User: My starting design is a 93-residue minibinder against a WYL domain-containing protein from Candidatus Aeolococcaceae. How does it sit?

Target: MPTHDVTRVIESAVGERQVLRVTYAALDGTTATIEVEPLAIRFNKSKHRVLWVWSRRHGHVEELLWDGIEGAVPTGENFAPRPWIEPES

Starting design: SERERLRRELKRIERILKRLIKEVKRVPSDKLREFVKREIEKLKKEPGVNEQLRKGMNNVLRIVKEEPDVERARNRVIRQLRMLLYHARKLMN

Modelled complex:
């Protein structure tokens, strides 16, 4: 779960379209650092907070569980707006 | 049908996870590790548990075994149970 400081980084990156390097803990306990374009912060219908991202490694939109986010730092790169359709908005 | 059975099995897992999240918040520190170990070993035996869910449950067991600070272990277990809950719900779609 992200700290208050990490949350501020993510919120700023969504608003300013900053590329993030996110440290994410998967369900099995493994951690990875992934480079993403943060698109939106949402609550899904199951009351789980999620970060919608474009994954630069995988080349598609993904949701990251807020509870799994352990860190985020801007890379210094910004990204252009991209058309996407928010699932379950 | 088989799909309806799986959905019912996942719904039971969802109910168990919601109950465990509440109970883990209240369990006394000296009983936390045994309670979590017992409840997760039971949960792993439920029908409908796939490999992804099982790996997540094994990570809960690893947390209570390896995290030396019991209150940090409690908080990590709660987060892991919430992630398990999300994945169980996703499989019901």
């Amino acid at each position: 779960m992200p700290t208050h400081d990490v949350t501020r980084v993510i919120e700023s990156a969504v608003g300013e379209r900053q590329v993030l390097r996110v440290t994410y803990a998967a369900l099995d306990g493994t951690t990875a650092t992934i480079e993403v374009e943060p698109l939106a912060i949402r609550f899904n219908k199951s009351k789980h907070r999620v970060l919608w991202v474009w994954s630069r490694r995988h080349g598609h939109v993904e949701e990251l569980l807020w509870d799994g986010i352990e860190g985020a730092v801007p890379t210094g790169e910004n990204f252009a707006p991209r058309p996407w359709i928010e699932p379950e908005s | 049908s088989e799909r309806e059975r799986l959905r019912r099995e996942l719904k039971r897992i969802e109910r168990i996870l919601k109950r465990l999240i509440k109970e883990v918040k209240r369990v006394p520190s000296d009983k936390l590790r045994e309670f979590v170990k017992r409840e997760i070993e039971k949960l792993k035996k439920e029908p409908g548990v796939n490999e992804q869910l099982r790996k997540g449950m094994n990570n809960v067991l690893r947390i209570v075994k390896e995290e030396p600070d019991v209150e940090r272990a409690r908080n990590r277990v709660i987060r892991q149970l919430r992630m398990l809950l999300y994945h169980a719900r996703k499989l019901m779609n």

Expert: All structures and binding effects here are computed predictions, with no laboratory measurement behind them. The binder docks through helices 3 and 4. Its Q52, M83, L84 and H87 surround the target's loop residue L27. Binder R82 and K90 form salt bridges with target D67 and E63, while binder Y86 lies against target H48, E63 and L65.

User: What does Q to R at position 80 do?

Expert: It gives a predicted gain and becomes the current lead. On helix 4, glutamine hydrogen-bonds to the backbone of target L27, whereas the longer arginine reaches that of A25 and A26. That may contribute, though binder K90 loses its salt bridge.

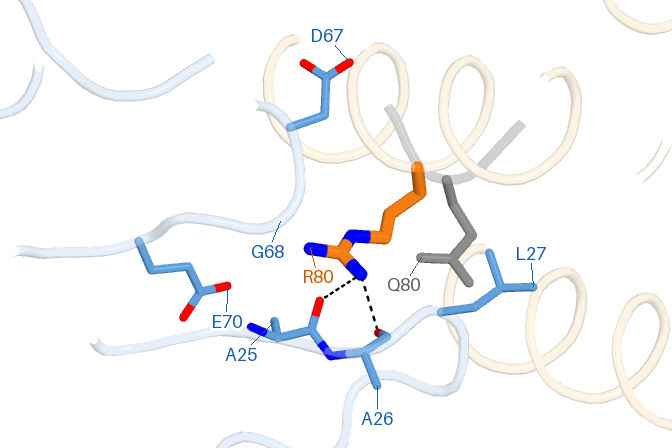
Q to R at position 80 near target A25, A26 and L27, with the old side chain gray, the new one orange and target residues blue. Only one of the repeated predictions is pictured each time, with dashes for its possible hydrogen bonds; the text goes by what most predictions agree on, which may be fewer bonds.

User: And G to R at position 56 with Y to I at position 86?

Expert: This mutant is a far poorer predicted binder. In the current lead, G56 on helix 3 grazes target L27 and D28, and binder Y86 hydrogen-bonds to target E63. The mutant cannot be placed reliably, so neither substitution can be singled out.

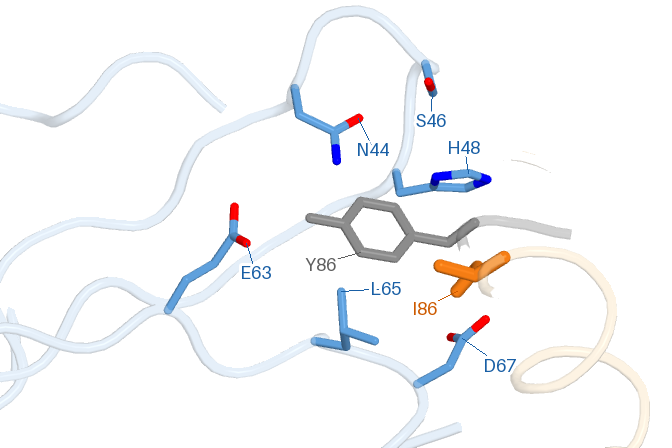
Y to I at position 86, with target H48, E63 and L65.

User: What about Q to L at position 52?

Expert: Predicted binding is essentially unchanged, so the current lead stays. Either side chain rests against target L27 from helix 3, and binder R62 loses a hydrogen bond to the backbone of target D28.

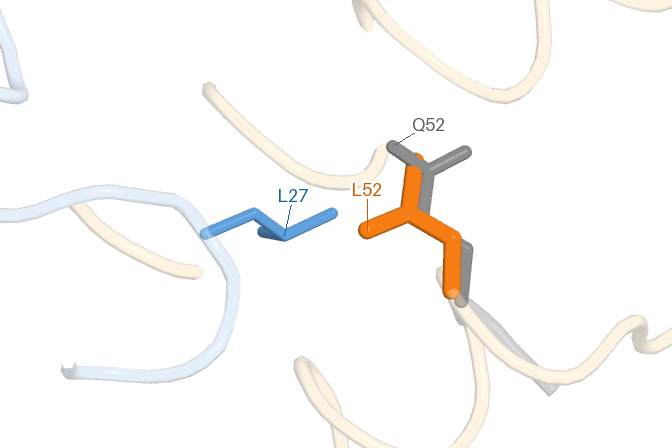
Q to L at position 52, beside target L27.

User: Q to M at position 52, plus R to A at position 80?

Expert: The pair is expected to make little difference and is not kept. Methionine still meets target L27, while alanine gives up the bonds to target A25 and A26. Those bonds therefore seem dispensable, unless methionine compensates.

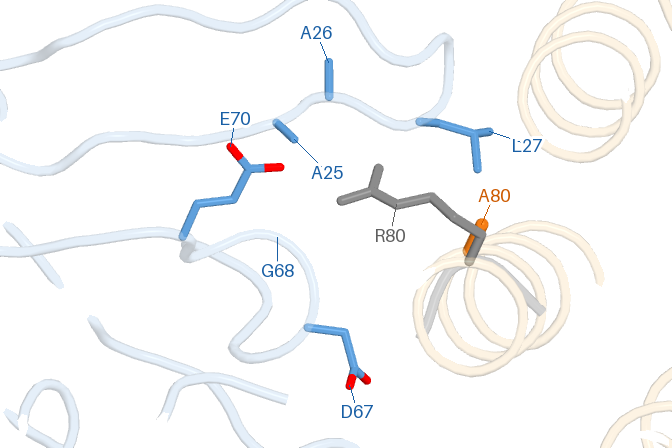
R to A at position 80, with target A25, A26 and L27.

User: How do G to N at position 56 and H to V at position 87 fare?

Expert: They are predicted to weaken binding greatly. Asparagine adds a hydrogen bond to the backbone of target L27, and valine touches that leucine as histidine does. However, binder K55, N59 and R62 all lose contact with target D28, suggesting that the loop sits differently.

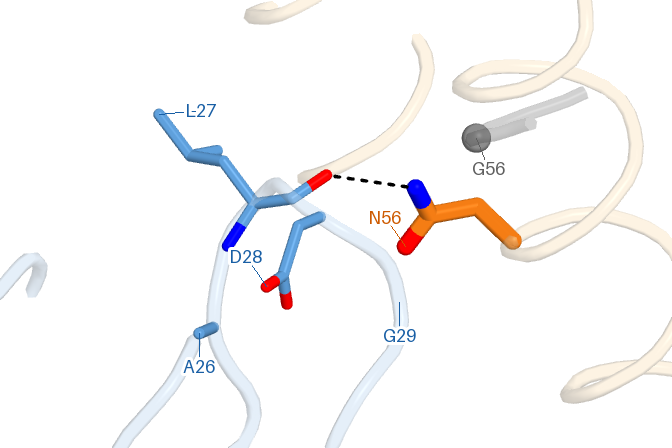
G to N at position 56, with target L27, D28 and G29.

User: Consider L to V at position 84 with H to N at position 87.

Expert: That is a large predicted loss. Both original helix 4 residues press against target L27. Smaller replacements might cover this hydrophobic side chain less well, but there is no dependable model of the complex to check.

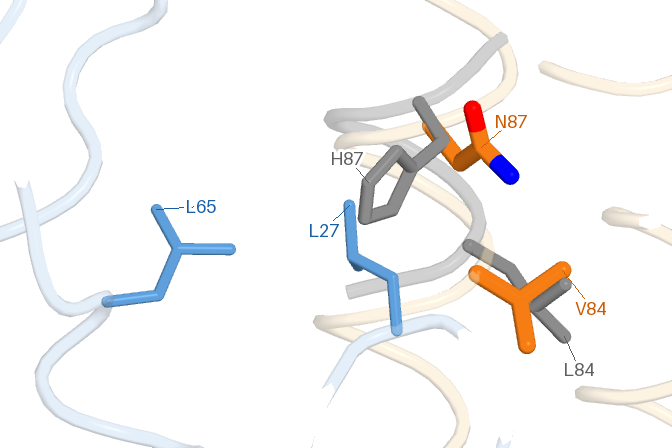
L to V at position 84 and H to N at position 87, with target L27 and L65.

User: What of Q to I at position 52 and Y to A at position 86?

Expert: Predicted binding stays about level, and the current lead stands. Isoleucine keeps the contact with target L27. Alanine loses tyrosine's hydrogen bond to target E63 but still touches H48 and L65, so the aromatic ring appears unnecessary.

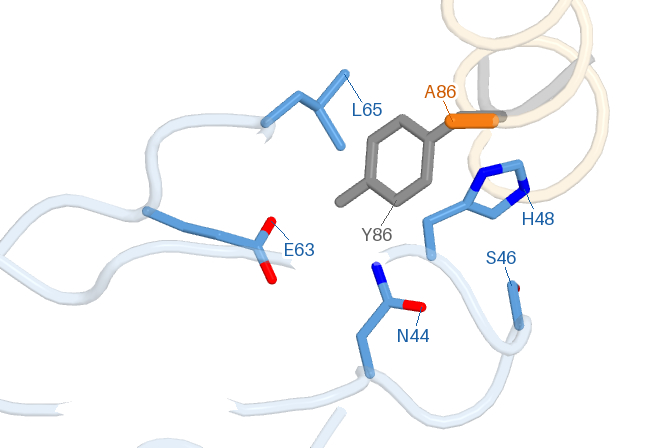
Y to A at position 86, with target H48, E63 and L65.

User: K to N at position 55, together with R to H at position 82?

Expert: These are expected to hurt badly. Asparagine largely loses lysine's contact with target D28, and histidine loses arginine's salt bridge to target D67 and its backbone hydrogen bond with H48. Both remove a long, positive side chain beside an acidic one, a plausible cause.

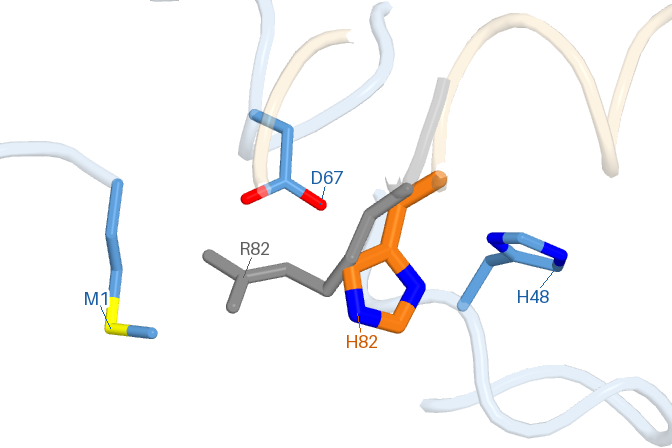
R to H at position 82, with target H48 and D67.

User: What happens with G to M at position 56 and R to N at position 79?

Expert: The predicted loss is large. In the current lead, R79 lies against target M1 and D67, but the mutant has no trustworthy docked arrangement. Each mutant replacing binder G56 fares badly, hinting at little room beside the target loop, although each carries another substitution.

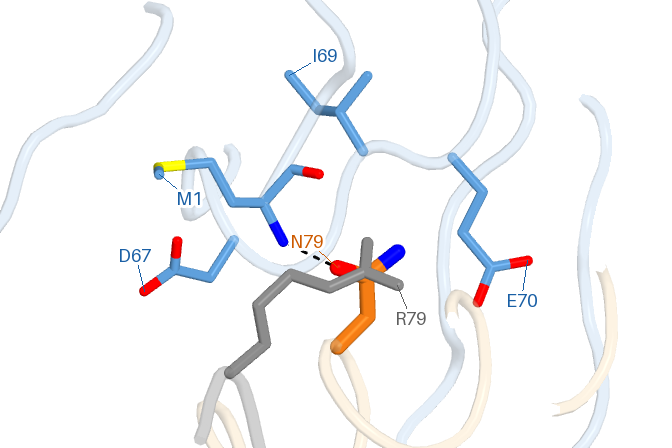
R to N at position 79, with target M1 and D67.

User: And Y to D at position 86 with N to Q at position 93?

Expert: This is a better predicted binder and becomes the current lead. Aspartate trades the bond to target E63 for hydrogen bonds to N44, S46 and H48, polar partners suited to a carboxylate. Binder K90 regains its salt bridge. The terminal glutamine only brushes target S89, so aspartate seems the likelier contributor, though it is not isolated.

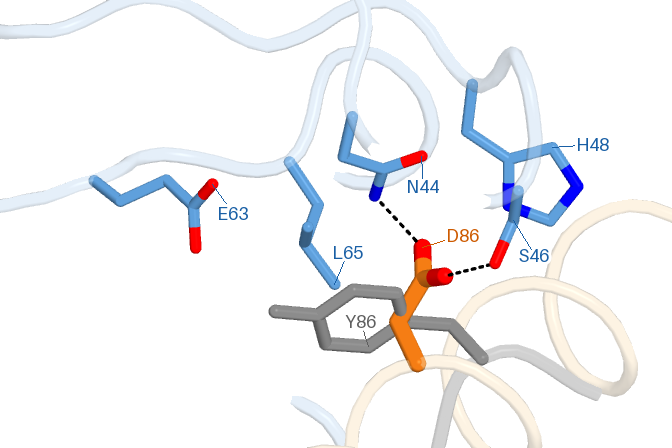
Y to D at position 86, with target N44, S46 and H48.

User: How about R to I at position 79 and L to I at position 85?

Expert: Together they are predicted to weaken binding sharply. Binder I79 still meets target D67, and binder I85 makes fuller contact with target H48. Yet binder R82 and M83 lose packing against D67, and binder R80 loses its bond to target A25. Perhaps the beta-branched isoleucines unsettle helix 4.

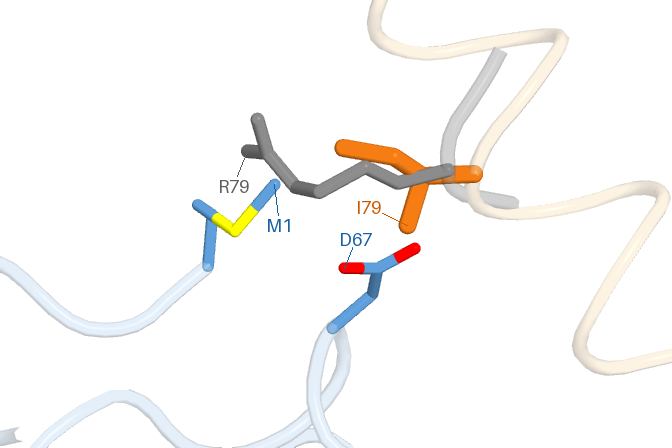
R to I at position 79, with target M1 and D67.

User: N to D at position 50, combined with Q to L at position 52?

Expert: The combination is expected to help and is carried forward. Leucine lies against target L27 and D28, where the previous lead's glutamine only skims L27. Binder position 50, in a loop, makes no lasting target contact either way. Since leucine alone is neutral in an earlier lead, the gain may depend on aspartate or the intervening substitutions.

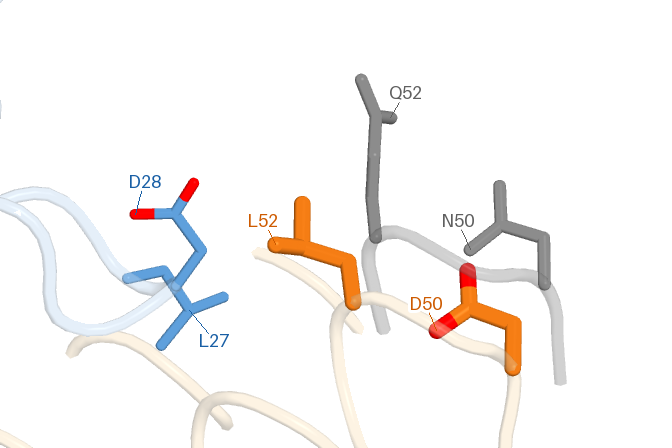
Q to L at position 52 and N to D at position 50, with target L27 and D28.

User: What about I to N at position 63, R to A at position 79 and H to R at position 87?

Expert: They bring a predicted gain, making this mutant the current lead. Alanine loses target M1 but keeps D67, arginine takes histidine's place against target L27, and binder position 63 stays off the interface. Binder R89 gains contact with target H48, but the contacts do not clearly explain the result.

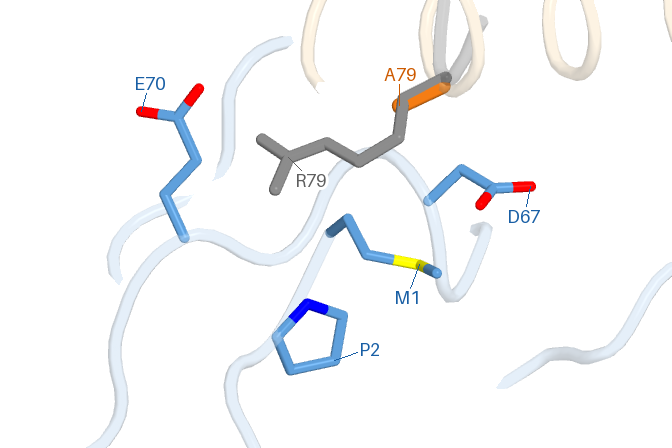
R to A at position 79, with target M1 and D67.

User: And L to W at position 85 with K to R at position 90?

Expert: That mutant is a poorer predicted binder. Tryptophan keeps the contact with target H48, and arginine the salt bridge with target E63. Binder R89 no longer rests on H48, possibly because its neighbours are bulkier.

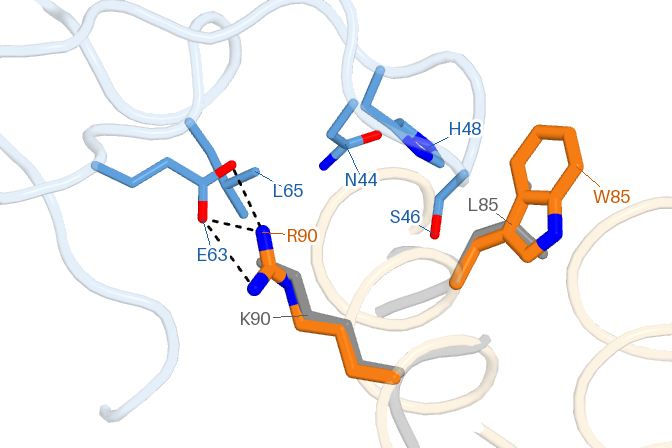
L to W at position 85 and K to R at position 90, with target H48 and E63.

User: What follows from R to Q at position 80 and R to F at position 82?

Expert: They are expected to hurt. Glutamine loses the bonds to target A25 and A26, while phenylalanine leans on target H48 and cannot form the salt bridge with D67. Both mutants lacking that bridge lose ground, suggesting that it matters.

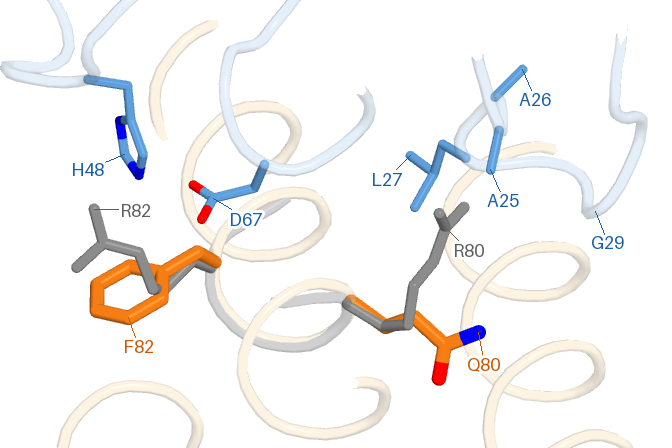
R to Q at position 80 and R to F at position 82, with target A25, A26, H48 and D67.

User: What does D to E at position 86 do?

Expert: It causes a large predicted loss. Glutamate hydrogen-bonds to target N44, S46 and H48, where aspartate in the current lead bonds only to N44. But binder R82 loses its backbone bond with H48, and binder R89 loses its bond to S46 and its contact with H48. With charge unchanged, the longer reach of the carboxylate may displace these neighbours.

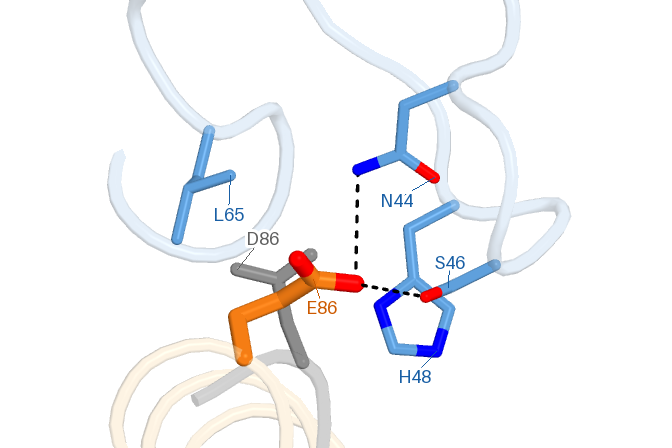
D to E at position 86, with target N44, S46, H48 and L65.

User: Which design is best overall?

Expert: The current lead, a far better predicted binder than the start, carries D50, L52, N63, A79, R80, D86, R87 and Q93.

Final design: SERERLRRELKRIERILKRLIKEVKRVPSDKLREFVKREIEKLKKEPGVDELLRKGMNNVLRNVKEEPDVERARNRVIARLRMLLDRARKLMQ

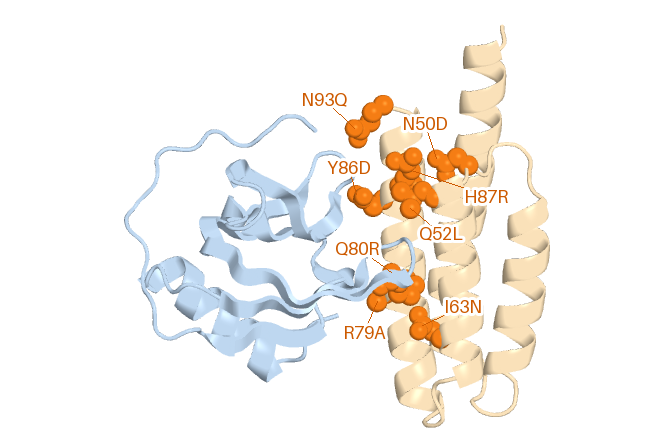
The whole final complex, with the target pale blue, the binder pale orange and side chains that differ from the start as orange spheres.

User: What does this target want from a binder?

Expert: The predictions favor enclosing target L27 with hydrophobic side chains, here binder L52, M83 and L84, with R87 alongside. They favor positive residues at binder positions 82 and 90, opposite target D67 and E63. At the target's polar patch of N44, S46 and H48, they favor a short aspartate at binder position 86, supported by R89. Binder R80 is preferred to glutamine, although its bonds to the target backbone may be optional.

The clearest thing to avoid is glutamate at binder position 86. More tentatively, because the evidence comes from combined substitutions, the predictions disfavor replacing binder G56, R82 or L85, or shrinking the side chains at positions 84 and 87.